Fitting a nanobody to a bacterial methyltransferase-like protein

The target is a bacterial protein annotated with a ribosomal RNA adenine methylase transferase N-terminal domain: MNRYETWFCGTRLWRWMTRRQVLPWVLKGSELGEHVLELGAGPGAATEELAHLAARVTSLEYDHAFAAKLGARVNGSNATAIQGDAATLPFADGTFSSAIAILMLHHLRSHELQDRAFAETWRVLRPGGVFLAFDIRDGWLHRVGHIRSTFVPVAPAGVFARLTNAGFSKVTVDIQRGGFRIRALRAREA

The starting binder is a nanobody: EVQLVESGGGLVQPGGSLRLSCTTSTSLSSINVLGWYRQAPGKQRELVASINREDDTFYADSMKGRFTISRDNARNTVFLEMNNLTTEDTAVYYCNAIRRRRYAPPKDYWGQGTQVTVSS

Backbone model:
């Protein structure tokens, strides 16, 4: 995320939009359960709201400075910040009841790394756990903000097959509001 | 190896309907994702619809409400029902199968395509 996107994602406006618009849409029809993994927490716009919705939140952030800052901010709460890589999650199989990724998937450097993150997310979810994500569609504004090729768009048309191939079931991809949301399950064991 | 054979293409009037079929050489239970793509002259191939083994589906925006993907495991066949066709739907339609491989990336298999022409 470049400096302007980082600043915007930290604003009171963005935190308000996340709480009032993005999260309700992403969460519609799904239960987070007791232990939520937040992938790519960034400055933590969603972290506090997720902490109101679950007994525990583990927020993963690749950038050490963001992870440290978020960790200090949520200290003493039911949220914990962890520095780490979504393509190689530092968690055991079946740890989380749900996983959520808000505006983070397109920051993974390649489609291969994105597919690794899908597979790792499936692995760390409990049977019956849900993966939820929101991302924006490829557009002019994003291309300007990612001139140095740190932006790898996630096309809604292909993500259905990619999540299915990662092992997810009940895969839904909904396109609205210039963006899209993903809902996918790790199936319960028969 | 998965072989895919499309059928059901043809000429249809605007507002009309058409049903495409794609028969696979292997059991559909061995195929992770089945799909229909299309390519109009001078354009890139685009996804129309996908279906997985659990009958979850995805449709491109312009196809929602008009097209339906389905499958029949007993006959190893995937279908695309197309309604309210317009001249913009004129294209070669391709069946696609994606098989997950344990020690390699997923592999795509493609049919030869069937022509759909929407014209007065």

The site combines helical residues (P156, A157, F160, A161, T164, N165), a loop around S169 to V171, and strand residues V173 and I175. Binder residues, numbered sequentially, meet it mostly through CDR2. S50, N52, D56 and F58 surround the target's F160, and E54 lies against the loop. V33 in CDR1 and P106 in CDR3 rest on the helix. In the framework, L47 meets the target's A157 and D61 forms a salt bridge with its R137. All structures and binding outcomes here are computer predictions, not measurements.

Trial 1 makes the swaps E54D, R99I and R100K, and the design is predicted to bind more tightly. K100 settles against the target's N165, which the arginine only grazed. The shorter D54 gives up a hydrogen bond to the target's K170 backbone, and position 99 has no steady contact either way. The closer fit at N165 may help, though the swaps cannot be separated. All three enter the running best.

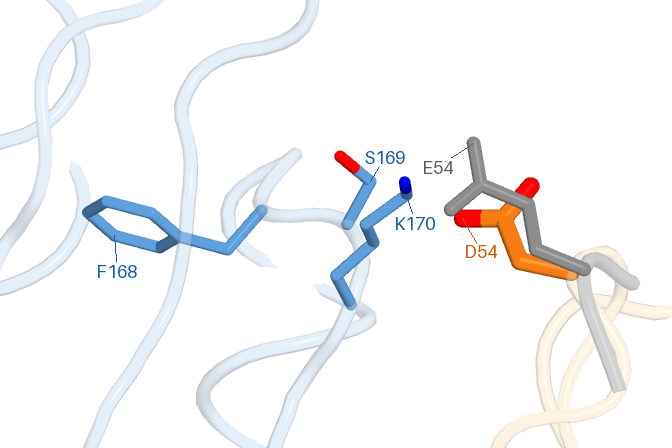
E54D beside the target's F168, S169 and K170, with the old side chain gray, the new one orange and target residues blue. These views use one predicted model apiece and draw its polar contacts as dashes; the text counts only contacts that most of the models share.

Trial 2 combines V33I, D54Q and P106H, and the predicted effect is strongly negative. V33 sits against the target's F160, A161 and T164, and P106 against N165. Larger side chains might crowd this helix, but the variant has no reliable placement in which to check. The running best stands.

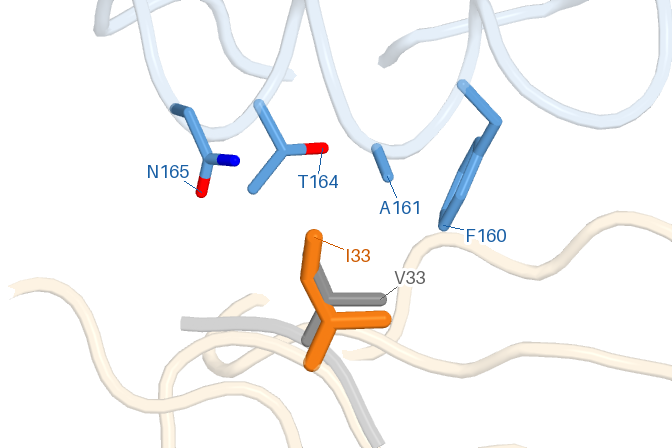
V33I with the target's F160, A161, T164 and N165.

In trial 3, I51Q, D54N and F58S are computed to be highly unfavorable, and no dependable complex emerges. The binder's F58 covers a hydrophobic patch made of P156, A157, F160, V173 and I175. A small, polar serine could hardly fill that space, making it a likelier cause than the changes at 51 and 54, which only brush the target.

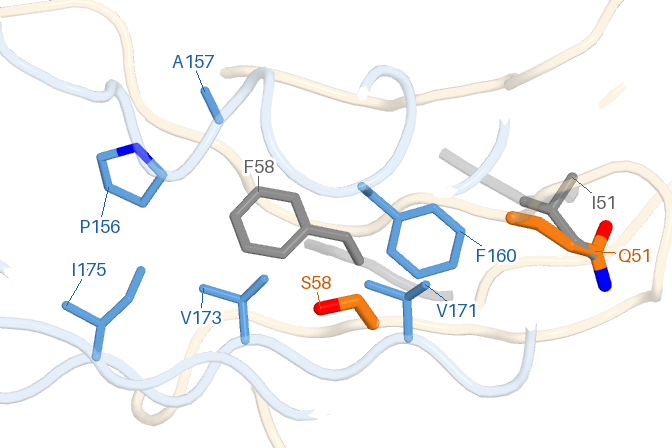
F58S and I51Q with the target's P156, A157, F160, V173 and I175.

With D54I, I98V and K100R, trial 4 is predicted to bind much worse, and its position on the target is uncertain. Arginine at 100 was compatible with the starting complex, so suspicion falls more on a greasy residue beside the polar S169 and K170, or on trimming I98 near A161 and N165. Both earlier contacts are light and explain little.

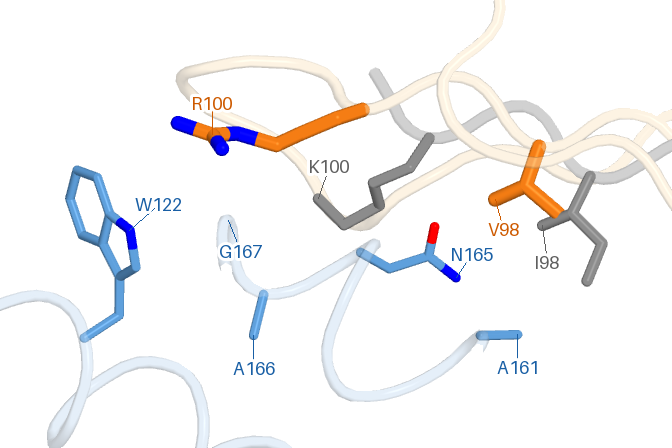
K100R and I98V near the target's A161, N165 and G167.

Trial 5 brings S50M, R102P and Y103G, a set predicted to be helpful. Serine 50 reached only the target's F160, while the longer, nonpolar methionine also lies against A157, plausibly burying more of the hydrophobic patch. Positions 102 and 103 make no steady contact before or after, though proline and glycine could reshape CDR3. Elsewhere, the binder's D54 closes onto S169 and its P106 eases away from N165. These swaps join those of trial 1 in the running best.

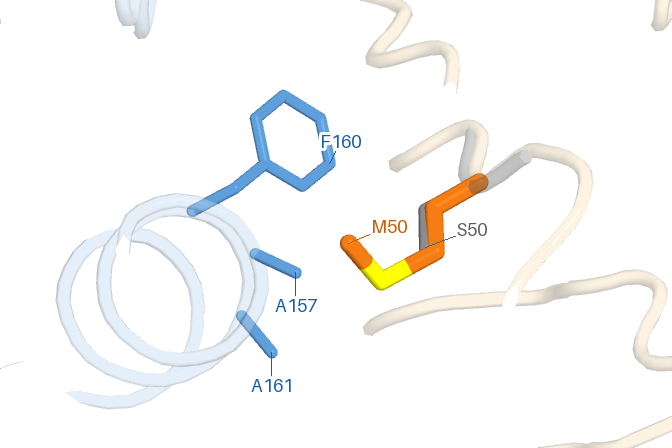
S50M with the target's A157, F160 and A161.

Trial 6, with D54G, F58V and I98L, is predicted to bind far more weakly. Valine 58 keeps the target's F160 but loses P156, A157, V173 and I175, which suggests that hydrophobicity without the ring's reach is not enough. Glycine 54 also lets go of S169, while L98 grazes the helix much as isoleucine did.

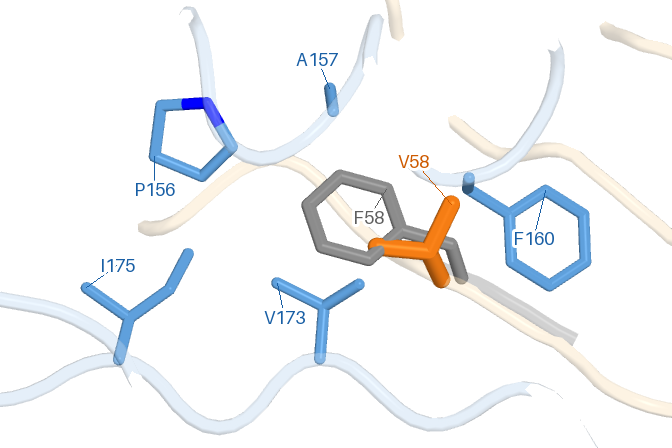
F58V with the target's P156, A157, F160, V173 and I175.

The swaps in trial 7 are N52D, D56N and T57Q, and they are predicted to be very harmful. The binder's N52 hydrogen-bonds to T164, and its D56 to the backbone of K170 and V171, while T57 scarcely meets the target. Exchanging amide and carboxylate preserves size but changes charge and hydrogen-bond donors and acceptors. That could upset both sets of bonds, though there is no trustworthy pose to confirm it.

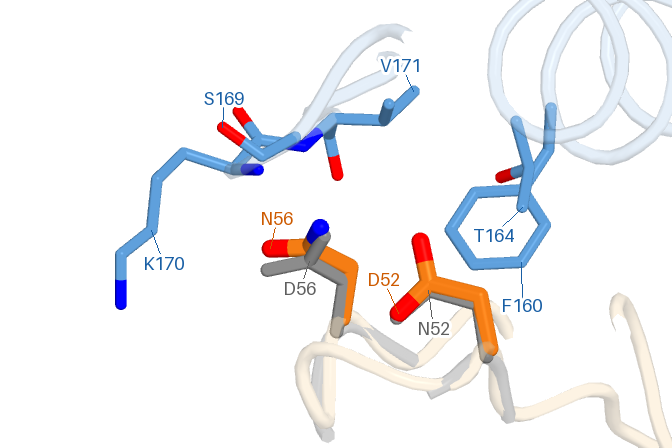
D56N and N52D, laid onto the earlier design's pose, with the target's F160, T164, K170 and V171.

For trial 8, which makes I51L, N52F and F58Y, the predicted effect is sharply negative, and the binder finds no convincing position. Phenylalanine 52 cannot make asparagine's side-chain hydrogen bond to the target's T164, and it adds bulk beside F160. Tyrosine 58 brings a hydroxyl to a nonpolar patch. Either could contribute.

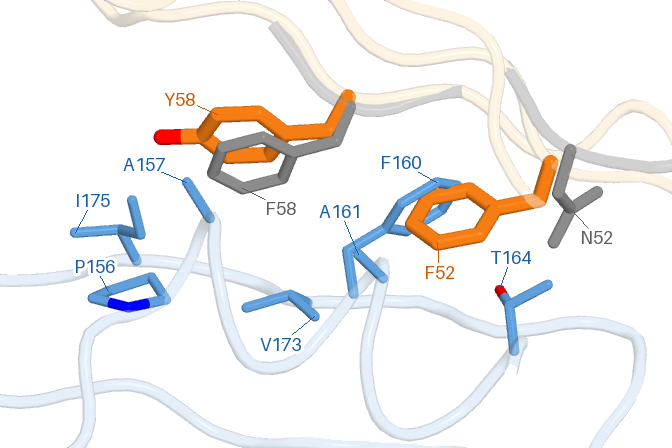
F58Y and N52F, laid onto the earlier design's pose, with the target's F160, T164, V173 and I175.

Trial 9 tries D54N, F58Y and P106L, and is predicted to bind much more weakly. N54 still rests on the target's S169, and L106, like the proline, only skims N165. Tyrosine 58 holds most of the patch but loses I175. The hydroxyl may fit poorly there, although so small a change hardly explains so large a drop, and the lost charge at 54 could matter too.

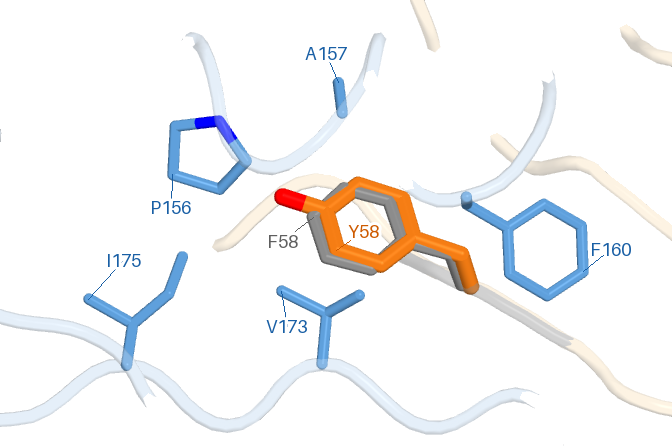
F58Y with the target's P156, A157, F160, V173 and I175.

In trial 10, I51L, K100H and P106V are computed to be unfavorable. H100 lies against the target's N165 as lysine did, while L51 and V106 keep the faint contacts of their predecessors with F160 and N165. The contacts do not explain the decline, and the running best remains the design from trial 5.

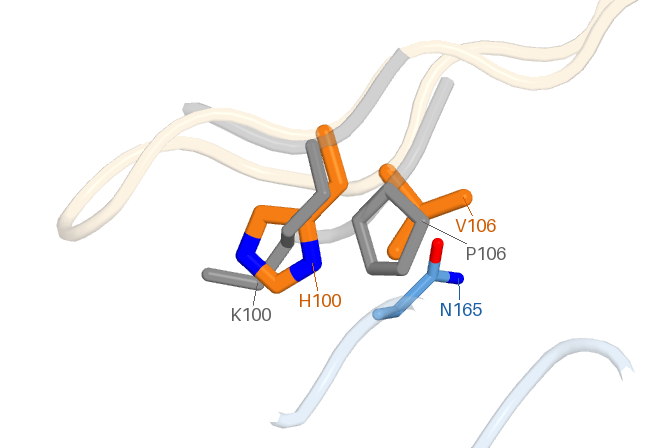
K100H and P106V beside the target's N165.

Trial 11 joins I51L, N52R and F58I, and is predicted to bind far worse. No credible placement is found. Arginine is much longer than the asparagine that fits against the target's F160 and T164, and isoleucine lacks the broad face of F58, so both contacts are probably disturbed.

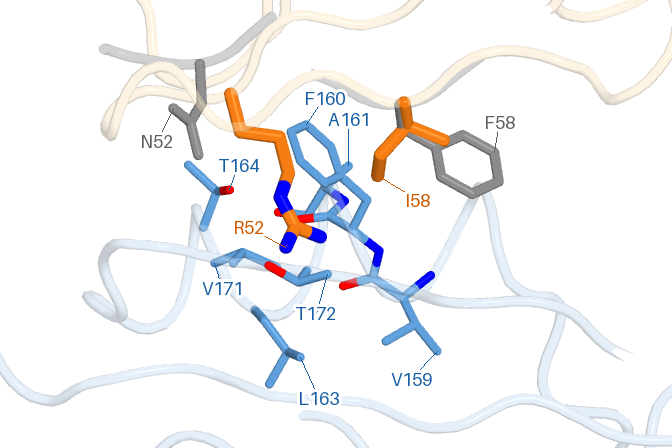
F58I and N52R, laid onto the earlier design's pose, near the target's F160, T164 and V171.

V33N, D54P and K100W make up trial 12, which is computed to be strongly unfavorable. Asparagine puts a polar group where valine meets the target's A161 and T164, proline constrains the CDR2 backbone, and tryptophan brings a large ring to N165. With the pose unresolved, any of them could be responsible.

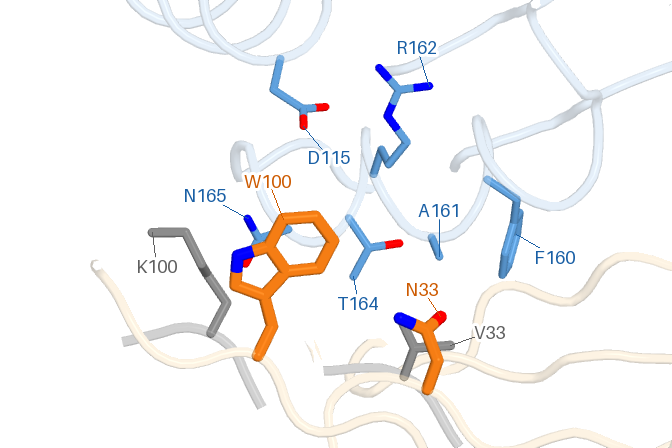
V33N and K100W near the target's A161, T164 and N165.

Trial 13 introduces V33F, D56E and P106D, and the predicted effect is heavily negative, with no reliable complex. Glutamate 56 keeps the charge, but its extra carbon may carry the carboxylate out of register with the target's K170 and V171 backbone. A phenylalanine at 33 may also be too large for valine's place on the helix.

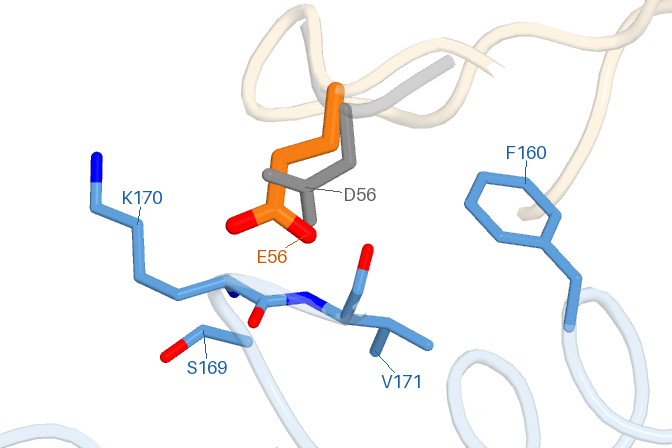
D56E, laid onto the earlier design's pose, with the target's F160, S169, K170 and V171.

In trial 14, D54E, D56L and F58L are predicted to be severely harmful, leaving the binder's placement in doubt. E54 was present in the starting complex, so the leucines are likelier causes. At 56, leucine has no side-chain partner to offer the target's K170 and V171 backbone, and at 58 it probably covers less of the patch than a ring.

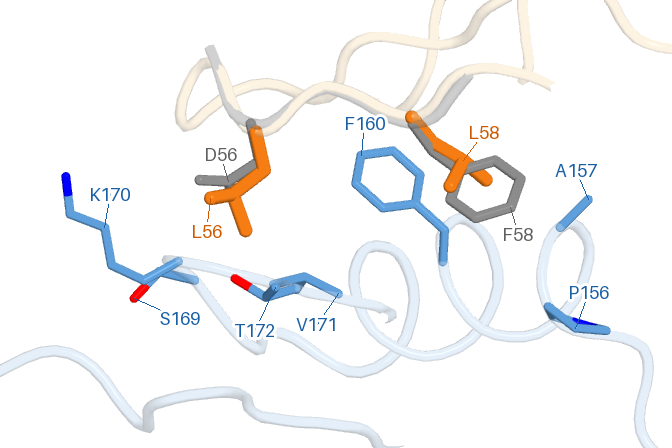
F58L and D56L, laid onto the earlier design's pose, with the target's P156, A157, F160, K170 and V171.

Trial 15 makes N32V, D54Y and I98A, and is predicted to bind much worse. V32 sits closer to the target's T164 and N165 than asparagine did, and Y54 stays on S169. However, A98 loses its light touch on A161 and N165, and the binder's D56 no longer packs against V171. Those losses may outweigh the added contact, but they only partly account for the drop.

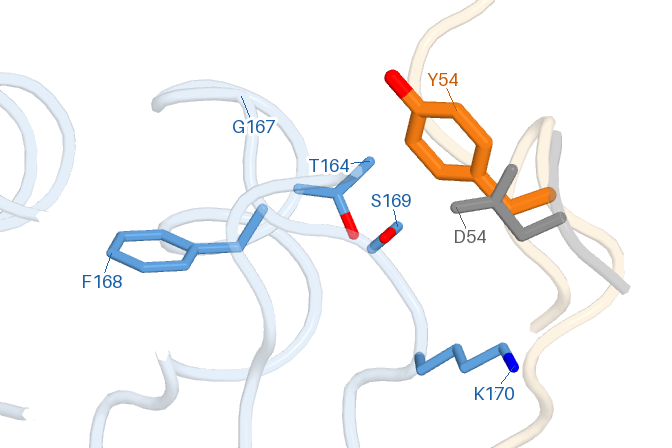
D54Y with the target's T164, F168, S169 and K170.

The best design overall is the one from trial 5, carrying S50M, E54D, R99I, R100K, R102P and Y103G. It is predicted to bind far better than the start, with moderate confidence in the modelled interface.

Its sequence is: EVQLVESGGGLVQPGGSLRLSCTTSTSLSSINVLGWYRQAPGKQRELVAMINRDDDTFYADSMKGRFTISRDNARNTVFLEMNNLTTEDTAVYYCNAIIKRPGAPPKDYWGQGTQVTVSS

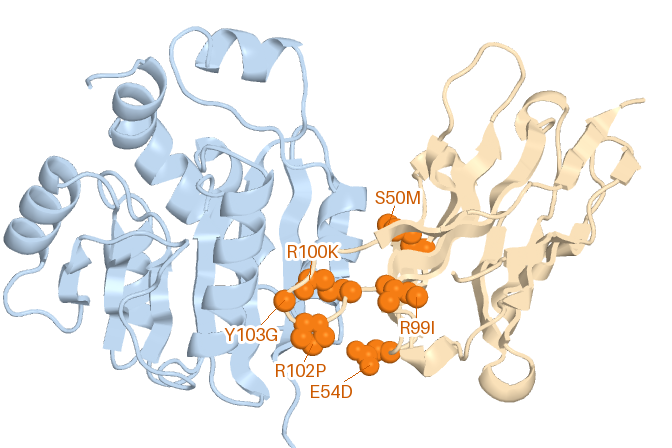
The final complex, with the target pale blue, the binder pale orange and side chains that differ from the start as orange spheres.

The predictions favor a binder built around the target's F160, with the caveat that every swap was tested in company. They favor phenylalanine at binder position 58 to span the patch from P156 to I175, and a long nonpolar side chain such as methionine at 50 to reach A157. Asparagine at 52 supplies the hydrogen bond to T164, and aspartate at 56 those to the K170 and V171 backbone. Around this core, the preferred design has a compact valine at 33 on A161 and T164, aspartate at 54 beside S169, and lysine at 100 against N165.

The predictions argue against shrinking F58 or adding a hydroxyl to it, altering the length or hydrogen-bonding groups at 52 and 56, and making position 33 bulkier or polar. Every variant that changed one of these four positions is predicted to bind far worse, even when the swap looked conservative.